The target was a leucine-rich repeat-containing protein from Candidatus Electronema aureum, or possibly one domain of it.

Target sequence: MSKEEALRRIKEAAETGATELNLDFQKLTELPLELFQLTNLTCLALVHNHLTSLPPEIVQLTNLRELWLYGNPLTSPPIEIAYKGIKAIREYFAAAKEGTKE

Starting minibinder sequence: MLKIIFELKKVLQKQSDNMVLYEIEANKEIIAFLKIRFKKNYVKAYLHVLYKGKVYEFKKRFDGITEENIDFKLAKKIAKKLFKKLEKELQ

Co-folded model of the target and the binder:
């Protein structure tokens, strides 16, 4: 039900050019790579999945304005950053890409 | 017959400029959250529910509620109203 249903929803969103995608309660441990081709998305809901991290590819969704992550066991980005929203998440990955400033 | 008993929990932080999320702790067969989108003189409320492997979404407009006057009591009333829709659907 979980990964297969998520892929079906991603495929449908791609075909329709959807701006909103709901993947709540899909038991995802990782995001399918197909998700990052949905560049029209303005809202992505991932509430109550099993994600421990967000991949840096999430920043490819440049139109994303709302990213809902409650109920995931995130360690990267830290919860405090992730809950500030997609802008903070983008800054987190930008800082990580530059490496440590020592 | 399912009777839904729930508590709202603290939102850790605001997730966008015009939205807030409330955690909902209900009985262990229900996992849910309440999303509130603020407009000028009303809110749009969304209840998202996982129950017995099935996902439900309920929404309703509530006039007279703003970012300035909302509190846990109002949020709980909103959630209760939306949970009643779930209870009716599950009968």
């Amino acid at each position: 039900m979980s990964k297969e249903e998520a892929l079906r929803r991603i495929k449908e969103a791609a075909e329709t050019g959807a701006t909103e995608l709901n993947l709540d309660f899909q038991k995802l441990t990782e995001l399918p790579l197909e998700l990052f081709q949905l560049t029209n998305l303005t809202c992505l809901a991932l509430v109550h999945n099993h994600l421990t991290s967000l991949p840096p590819e999430i920043v490819q969704l440049t139109n994303l304005r709302e990213l809902w992550l409650y109920g995931n066991p995130l360690t990267s980005p830290p919860i405090e950053i992730a809950y500030k929203g997609i802008k903070a998440i983008r800054e987190y990955f930008a800082a990580a890409k530059e490496g440590t400033k020592e | 017959m399912l009777k839904i008993i729930f508590e709202l929990k603290k939102v850790l932080q605001k997730q966008s400029d015009n939205m807030v999320l409330y955690e909902i702790e209900a009985n262990k067969e229900i996992i849910a959250f309440l999303k509130i989108r603020f407009k000028k003189n009303y809110v749009k409320a969304y209840l998202h529910v996982l129950y017995k492997g099935k996902v439900y979404e309920f929404k309703k407009r509530f006039d007279g509620i703003t970012e300035e006057n909302i509190d846990f009591k109002l949020a709980k009333k909103i959630a209760k109203k939306l949970f009643k829709k779930l209870e009716k659907e599950l009968q």

However plausible they seem, all structures and binding effects described here were computed, not measured.

The first candidate carried the binder mutations Q15->D and G64->N in loops, and L21->Y and E23->R in strand 2. The starting design, which served as the template, had no reliable pose, so the old residues had no assignable partners. Once these mutations were made, the predicted interaction was undermined. The candidate could not be placed reliably either, so contacts offered no explanation.

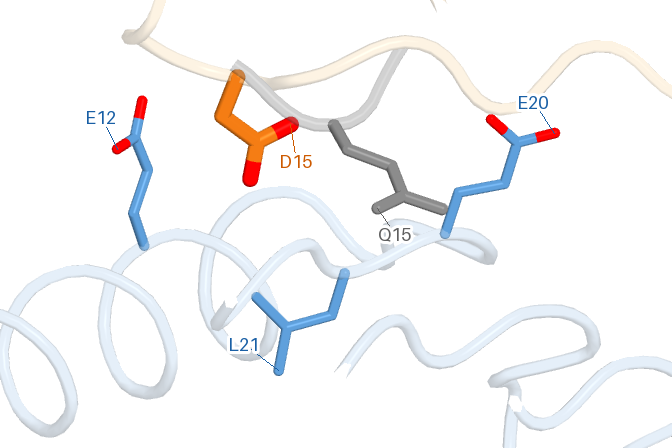
Q15->D near target E12, E20 and L21, with the old binder laid onto the new pose, the old side chain gray, the new one orange and target residues blue. Only one of the repeated predictions is pictured each time, with dashes for its possible hydrogen bonds; the description keeps to bonds found in a majority of the models.

The next candidate changed strand 3 of the starting design with A32->F and F33->E, again at residues without known partners. The pair was predicted to impair binding. The pose remained uncertain, and the effects of adding a ring at one position and a charge at the next could not be separated.

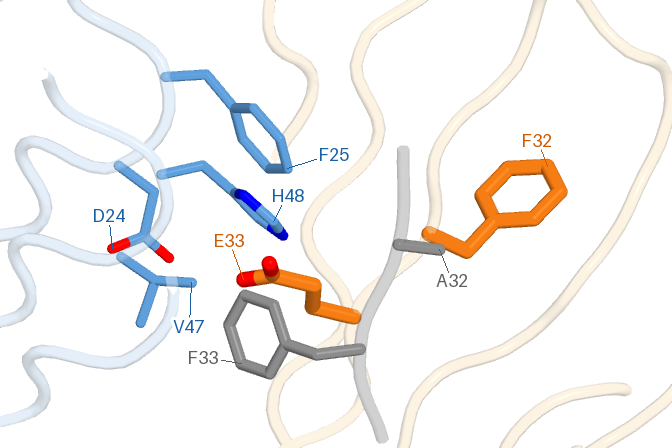
F33->E and A32->F with target D24, F25, V47 and H48.

The binder was then changed by L12->E in a loop and K84->E in the helix, neither at a site with established contacts. No net effect on binding was predicted. The added negative charge brought no dependable pose, and the starting design remained the template.

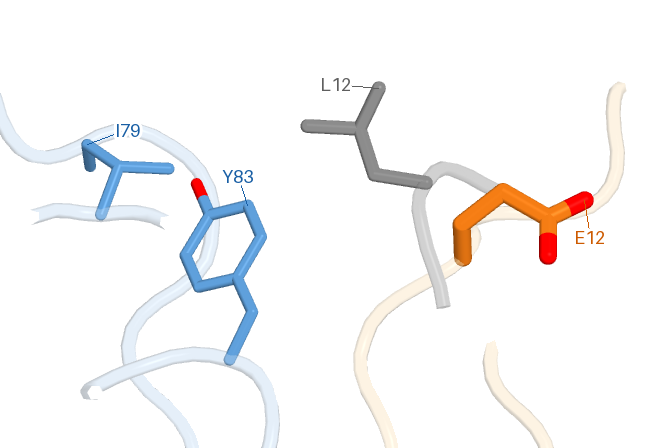
L12->E with target I79 and Y83.

I31->M and F33->V altered two hydrophobic residues of strand 3, whose partners were likewise unknown. With both in place, the modelled interaction was greatly strengthened. A credible pose emerged, with binder M31 against target F25 and H48, and binder V33 against F25. A flexible methionine and a compact valine may have fitted around the target's ring better than the old pair, though neither could be credited alone. This candidate became the template.

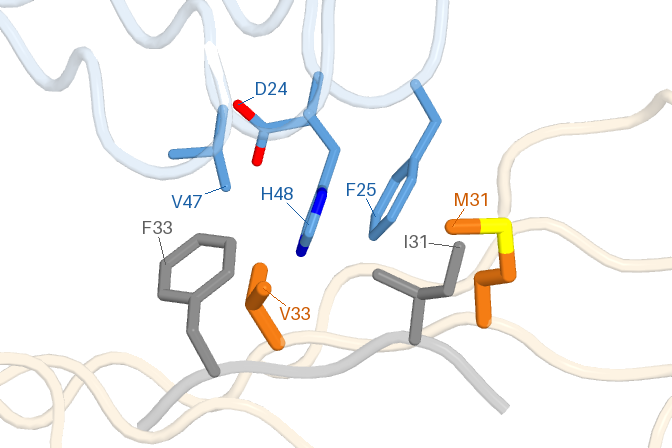
F33->V and I31->M with target D24, F25, V47 and H48.

E57->K reversed the charge of a strand 5 residue that formed a salt bridge with target R9. It was expected to impair binding severely. Binder K57 rested against target N22 but put a positive charge beside R9, and binder H48 lost its packing on N22. Trading attraction for repulsion was the likely cause, and the template kept E57.

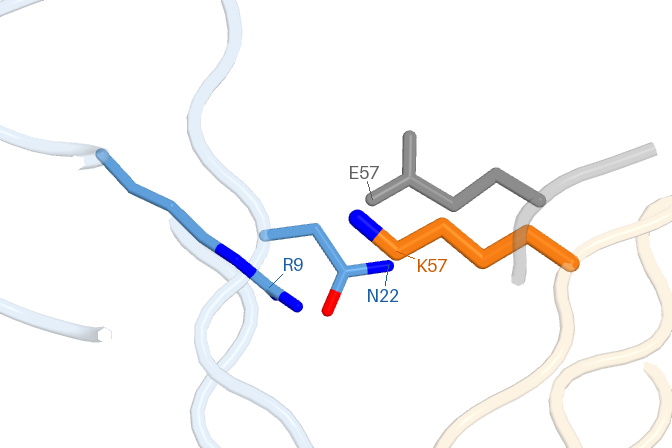
E57->K with target R9 and N22.

Strand 3 was next changed by M31->F and R37->F. Binder M31 had lain against target F25 and H48, while binder R37 had paired with target E66. The expected result was weaker binding. The new F31 only grazed target F25, and F37 met target C43 but could form no salt bridge. Binder Y46 gained a hydrogen bond to target E20, while binder Q13 left target Y83. Either the poorer fit at 31 or the lost charge pair could have been responsible.

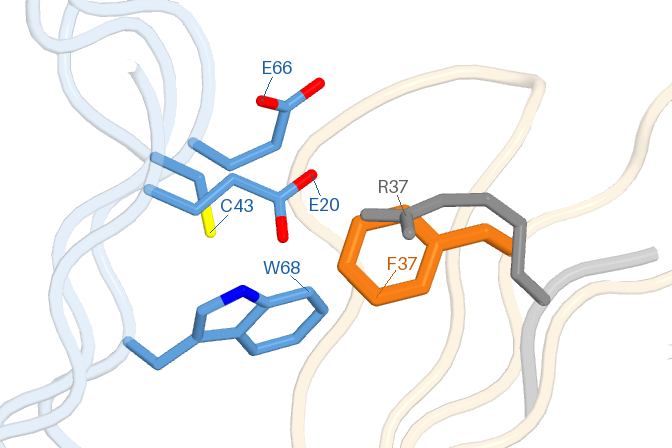
R37->F with target E20, C43, E66 and W68.

Another candidate combined M19->V and L21->M in strand 2, L50->S in strand 4 and E67->K in a loop. In the template, M19 touched target W68, L21 touched W68 and Y70, L50 touched F25, and E67 had no lasting partner. Once these were made, the predicted interaction was strengthened.

Binder V19 and M21 both stayed on target W68, with M21 now reaching V47 instead of Y70. Binder S50 still met target F25, K67 remained free, and Q15 lost its packing on target L67. A better hydrophobic fit around W68 was one possible reason, but no mutation was isolated. All four were carried into the new template.

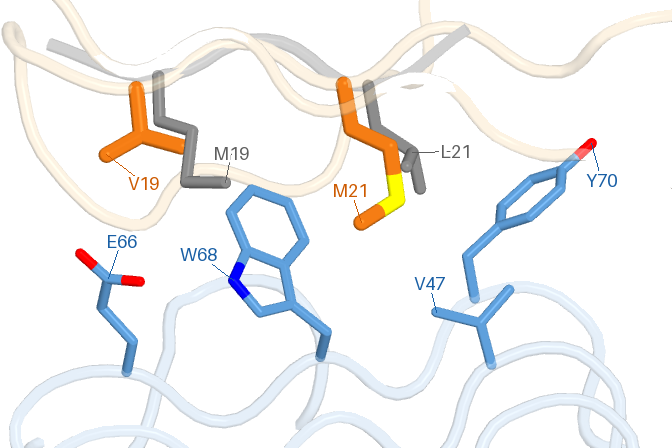
L21->M and M19->V with target V47, E66, W68 and Y70.

V11->P replaced a binder loop residue that leaned on target Y70. This was predicted to weaken binding. The proline made no steady contact, and although binder L12 took over at Y70 and Q15 reached target G85, binder Q13 lost its packing on target W68 and its hydrogen bonds to the backbone of L67 and L69. Proline restricts the backbone and may have reshaped the loop that positioned Q13. V11 was kept.

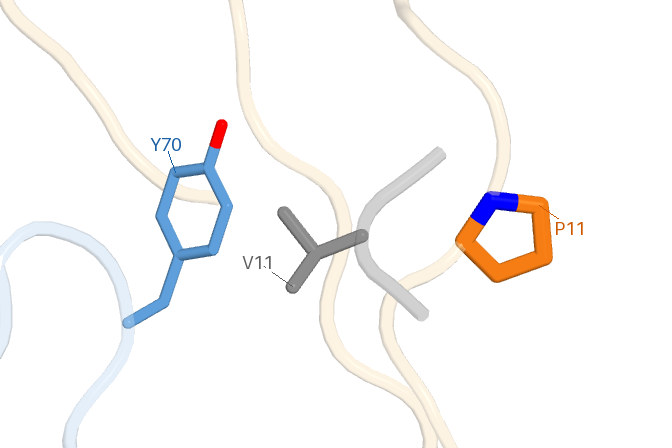
V11->P with target Y70.

The binder was then changed by K9->M, V19->L, E23->Y and E57->R, all in strands. K9 had no regular partner, V19 sat against target W68, and E23 hydrogen-bonded to target H48 and lay on Y70. Binder E57 had a salt bridge to target R9 and a hydrogen bond to N22. A large loss of binding was predicted, and the candidate had no reliable pose. A positive charge at 57 was again a suspect, though the other mutations may have contributed.

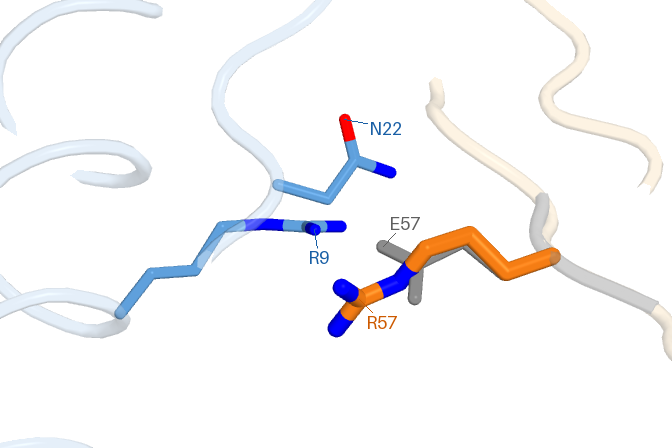
E57->R with target R9 and N22, the candidate laid onto the template's pose.

A32->R enlarged a strand 3 residue that only brushed target F25. Once it was made, the modelled interaction was undermined. The arginine made just as little contact with F25, and binder K14 gained a contact with target K84. These changes did not explain the loss, and the template kept A32.

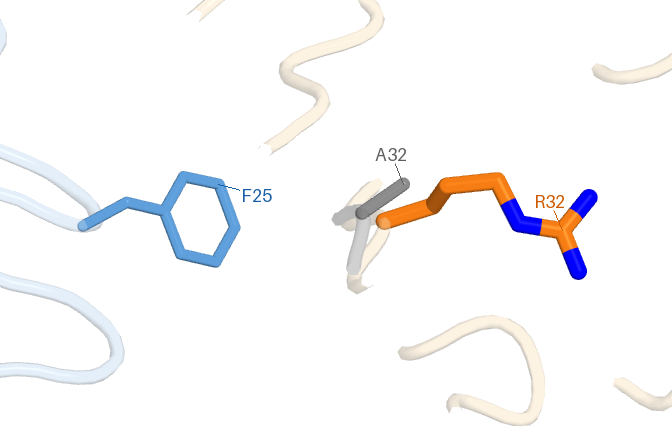
A32->R with target F25.

H48->T replaced the binder's strand 4 histidine, which hydrogen-bonded to target N22 and D24 and also rested against N22. The mutation was predicted to improve binding. T48 kept a hydrogen bond to N22, gave up D24 and now packed against target F25. Threonine offers both a hydroxyl and a methyl group, which may have suited this boundary between polar and aromatic surface, and its branched side chain favors strands. This candidate became the template.

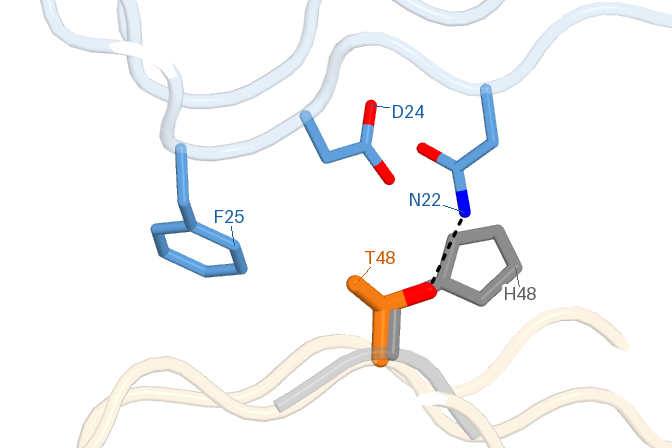
H48->T with target N22, D24 and F25.

The next candidate carried Q15->R and S50->E. Binder Q15, in a loop, lay across target E66, L67 and W68 and hydrogen-bonded to the L67 backbone, while binder S50 touched target F25. What followed in the prediction was impaired binding. R15 retained only W68, and E50 stayed on F25. Elsewhere, binder M21 reached target Y70 and binder K35 paired with target D24, but M31 left target H48. Losing the glutamine's backbone bond may have outweighed the gains, although E50 could also have played a part.

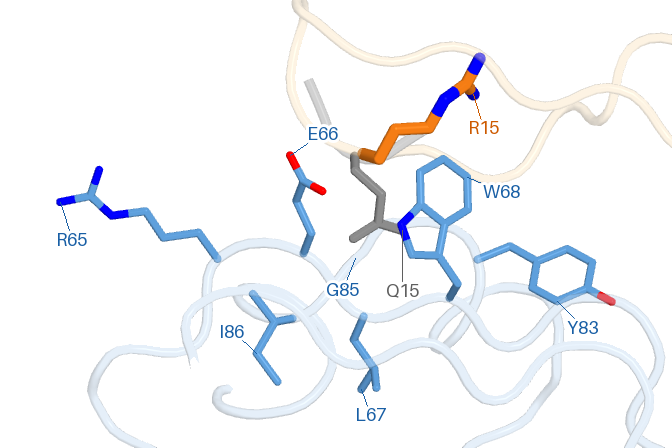
Q15->R with target R65, E66, L67, W68, Y83, G85 and I86.

E57->Y put a neutral aromatic residue in place of the binder glutamate, which formed a salt bridge with target R9 and both hydrogen-bonded to and packed against N22. With this mutation, the predicted interaction was preserved at about the template's level. Y57 hydrogen-bonded to R9 and lay against both R9 and N22. Its hydroxyl and ring apparently made up for the lost bonds, suggesting that a negative charge was not essential here. The template kept E57.

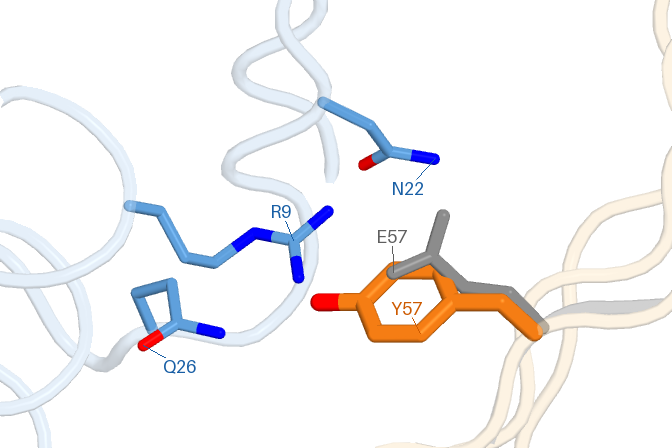
E57->Y with target R9, N22 and Q26.

Q13->N, E23->L, V33->I and E57->R were then combined. Binder Q13 hydrogen-bonded to the target backbone at L67, L69 and Y70 and rested against W68 and Y83. Binder E23 engaged target H48 and Y70, V33 touched F25, and E57 held R9 and N22. The set was expected to impair binding.

The shorter N13 kept only its contact with target W68, L23 kept Y70 but could not hydrogen-bond to H48, and I33 added V47. Binder R57 found a salt bridge with target E5 but lay against the like-charged R9. Binder R37 also gained a salt bridge to target E20, Q15 shifted from target E66 toward G85, S16 met E66, and V11 left Y70. Lost hydrogen bonds and repulsion at R9 were both plausible causes.

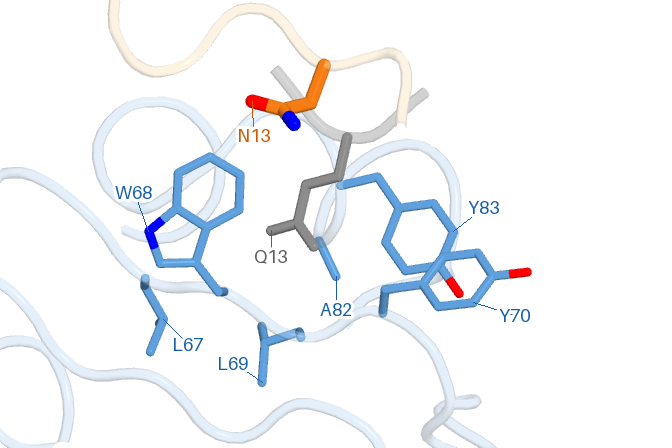
Q13->N with target L67, W68, L69, Y70, A82 and Y83.

The binder was next changed by V11->I, A32->S, R37->H and E57->D. In the template, V11 met target Y70, A32 skimmed F25, R37 paired with E66, and E57 engaged R9 and N22. Much weaker binding was predicted. I11 and S32 behaved like the old residues, but H37 lost the salt bridge and scarcely reached target E20. D57 still paired with R9 but no longer touched N22. New contacts from binder S16 to target E66 and from binder K35 to target D24 did not compensate. Reach may have mattered at 37 and 57, though neither mutation was tested alone.

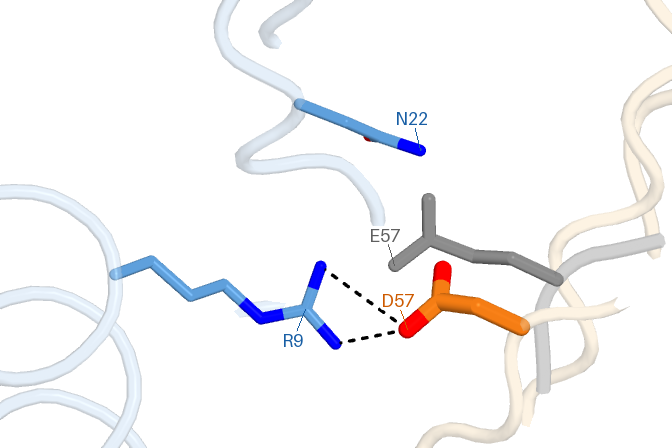
E57->D with target R9 and N22.

S50->K and V55->F enlarged binder residues in strands 4 and 5 that both touched target F25. Once they were made, the modelled interaction was badly undermined. Both stayed on F25, and F55 also reached target Q26, but K50 came close to the positive charge of target K27 and binder M31 lost target H48. Repulsion, crowding around F25, or both could have accounted for the loss.

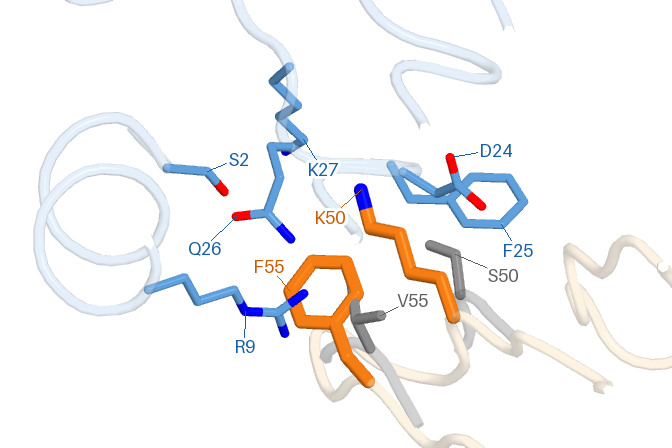
V55->F and S50->K with target S2, R9, D24, F25, Q26 and K27.

A32->P and K35->Y altered strand 3, where A32 lightly touched target F25 and K35 lightly touched target C43 and W68. The pair was predicted to impair binding severely. P32 remained marginal, while Y35 hydrogen-bonded to target D24 and settled against W68. Binder L12 and M21 reached target Y70, but V11 lost it, and binder E23 lost both Y70 and its bond to target H48. Proline lacks the backbone NH used in strand pairing and may have distorted the sheet, or the bulky tyrosine may have displaced its neighbors.

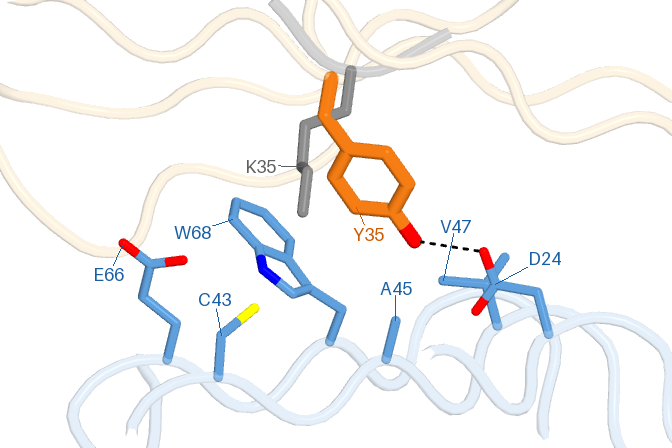
K35->Y with target D24, C43, A45, V47, E66 and W68.

The best design overall was the template established by H48->T, which also carried M19->V, L21->M, I31->M, F33->V, L50->S and E67->K. Its interface was modelled with confidence, and it was predicted to bind far better than the starting design.

Final sequence: MLKIIFELKKVLQKQSDNVVMYEIEANKEIMAVLKIRFKKNYVKAYLTVSYKGKVYEFKKRFDGITKENIDFKLAKKIAKKLFKKLEKELQ

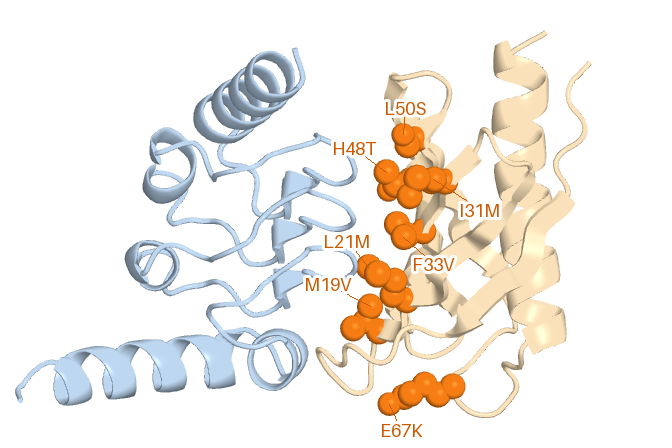
The whole final complex, with the target pale blue, the binder pale orange and side chains that differ from the start shown as orange spheres.

For this target, the predictions favored compact or flexible side chains around its exposed aromatic residues. Target F25 was surrounded by binder M31, V33, T48, S50 and V55, with threonine at 48 also bonding to target N22. Target W68 was covered by the hydrophobic V19 and M21, and target Y70 by binder V11 and E23. Among polar contacts, the predictions favored glutamines at binder 13 and 15 to reach the target backbone between L67 and Y70, glutamate at 23 for target H48, and arginine at 37 for target E66. Binder position 57 did best with glutamate or tyrosine, each able to engage both target R9 and N22.

The clearest things to avoid, judging by single mutations, were a positive charge at binder 57 beside target R9, proline at 11 and arginine at 32. Combined mutations also argued, less firmly, against shortening the polar residues at 13, 37 and 57, placing large rings at 31 or 55, charging position 50, and putting proline in strand 3.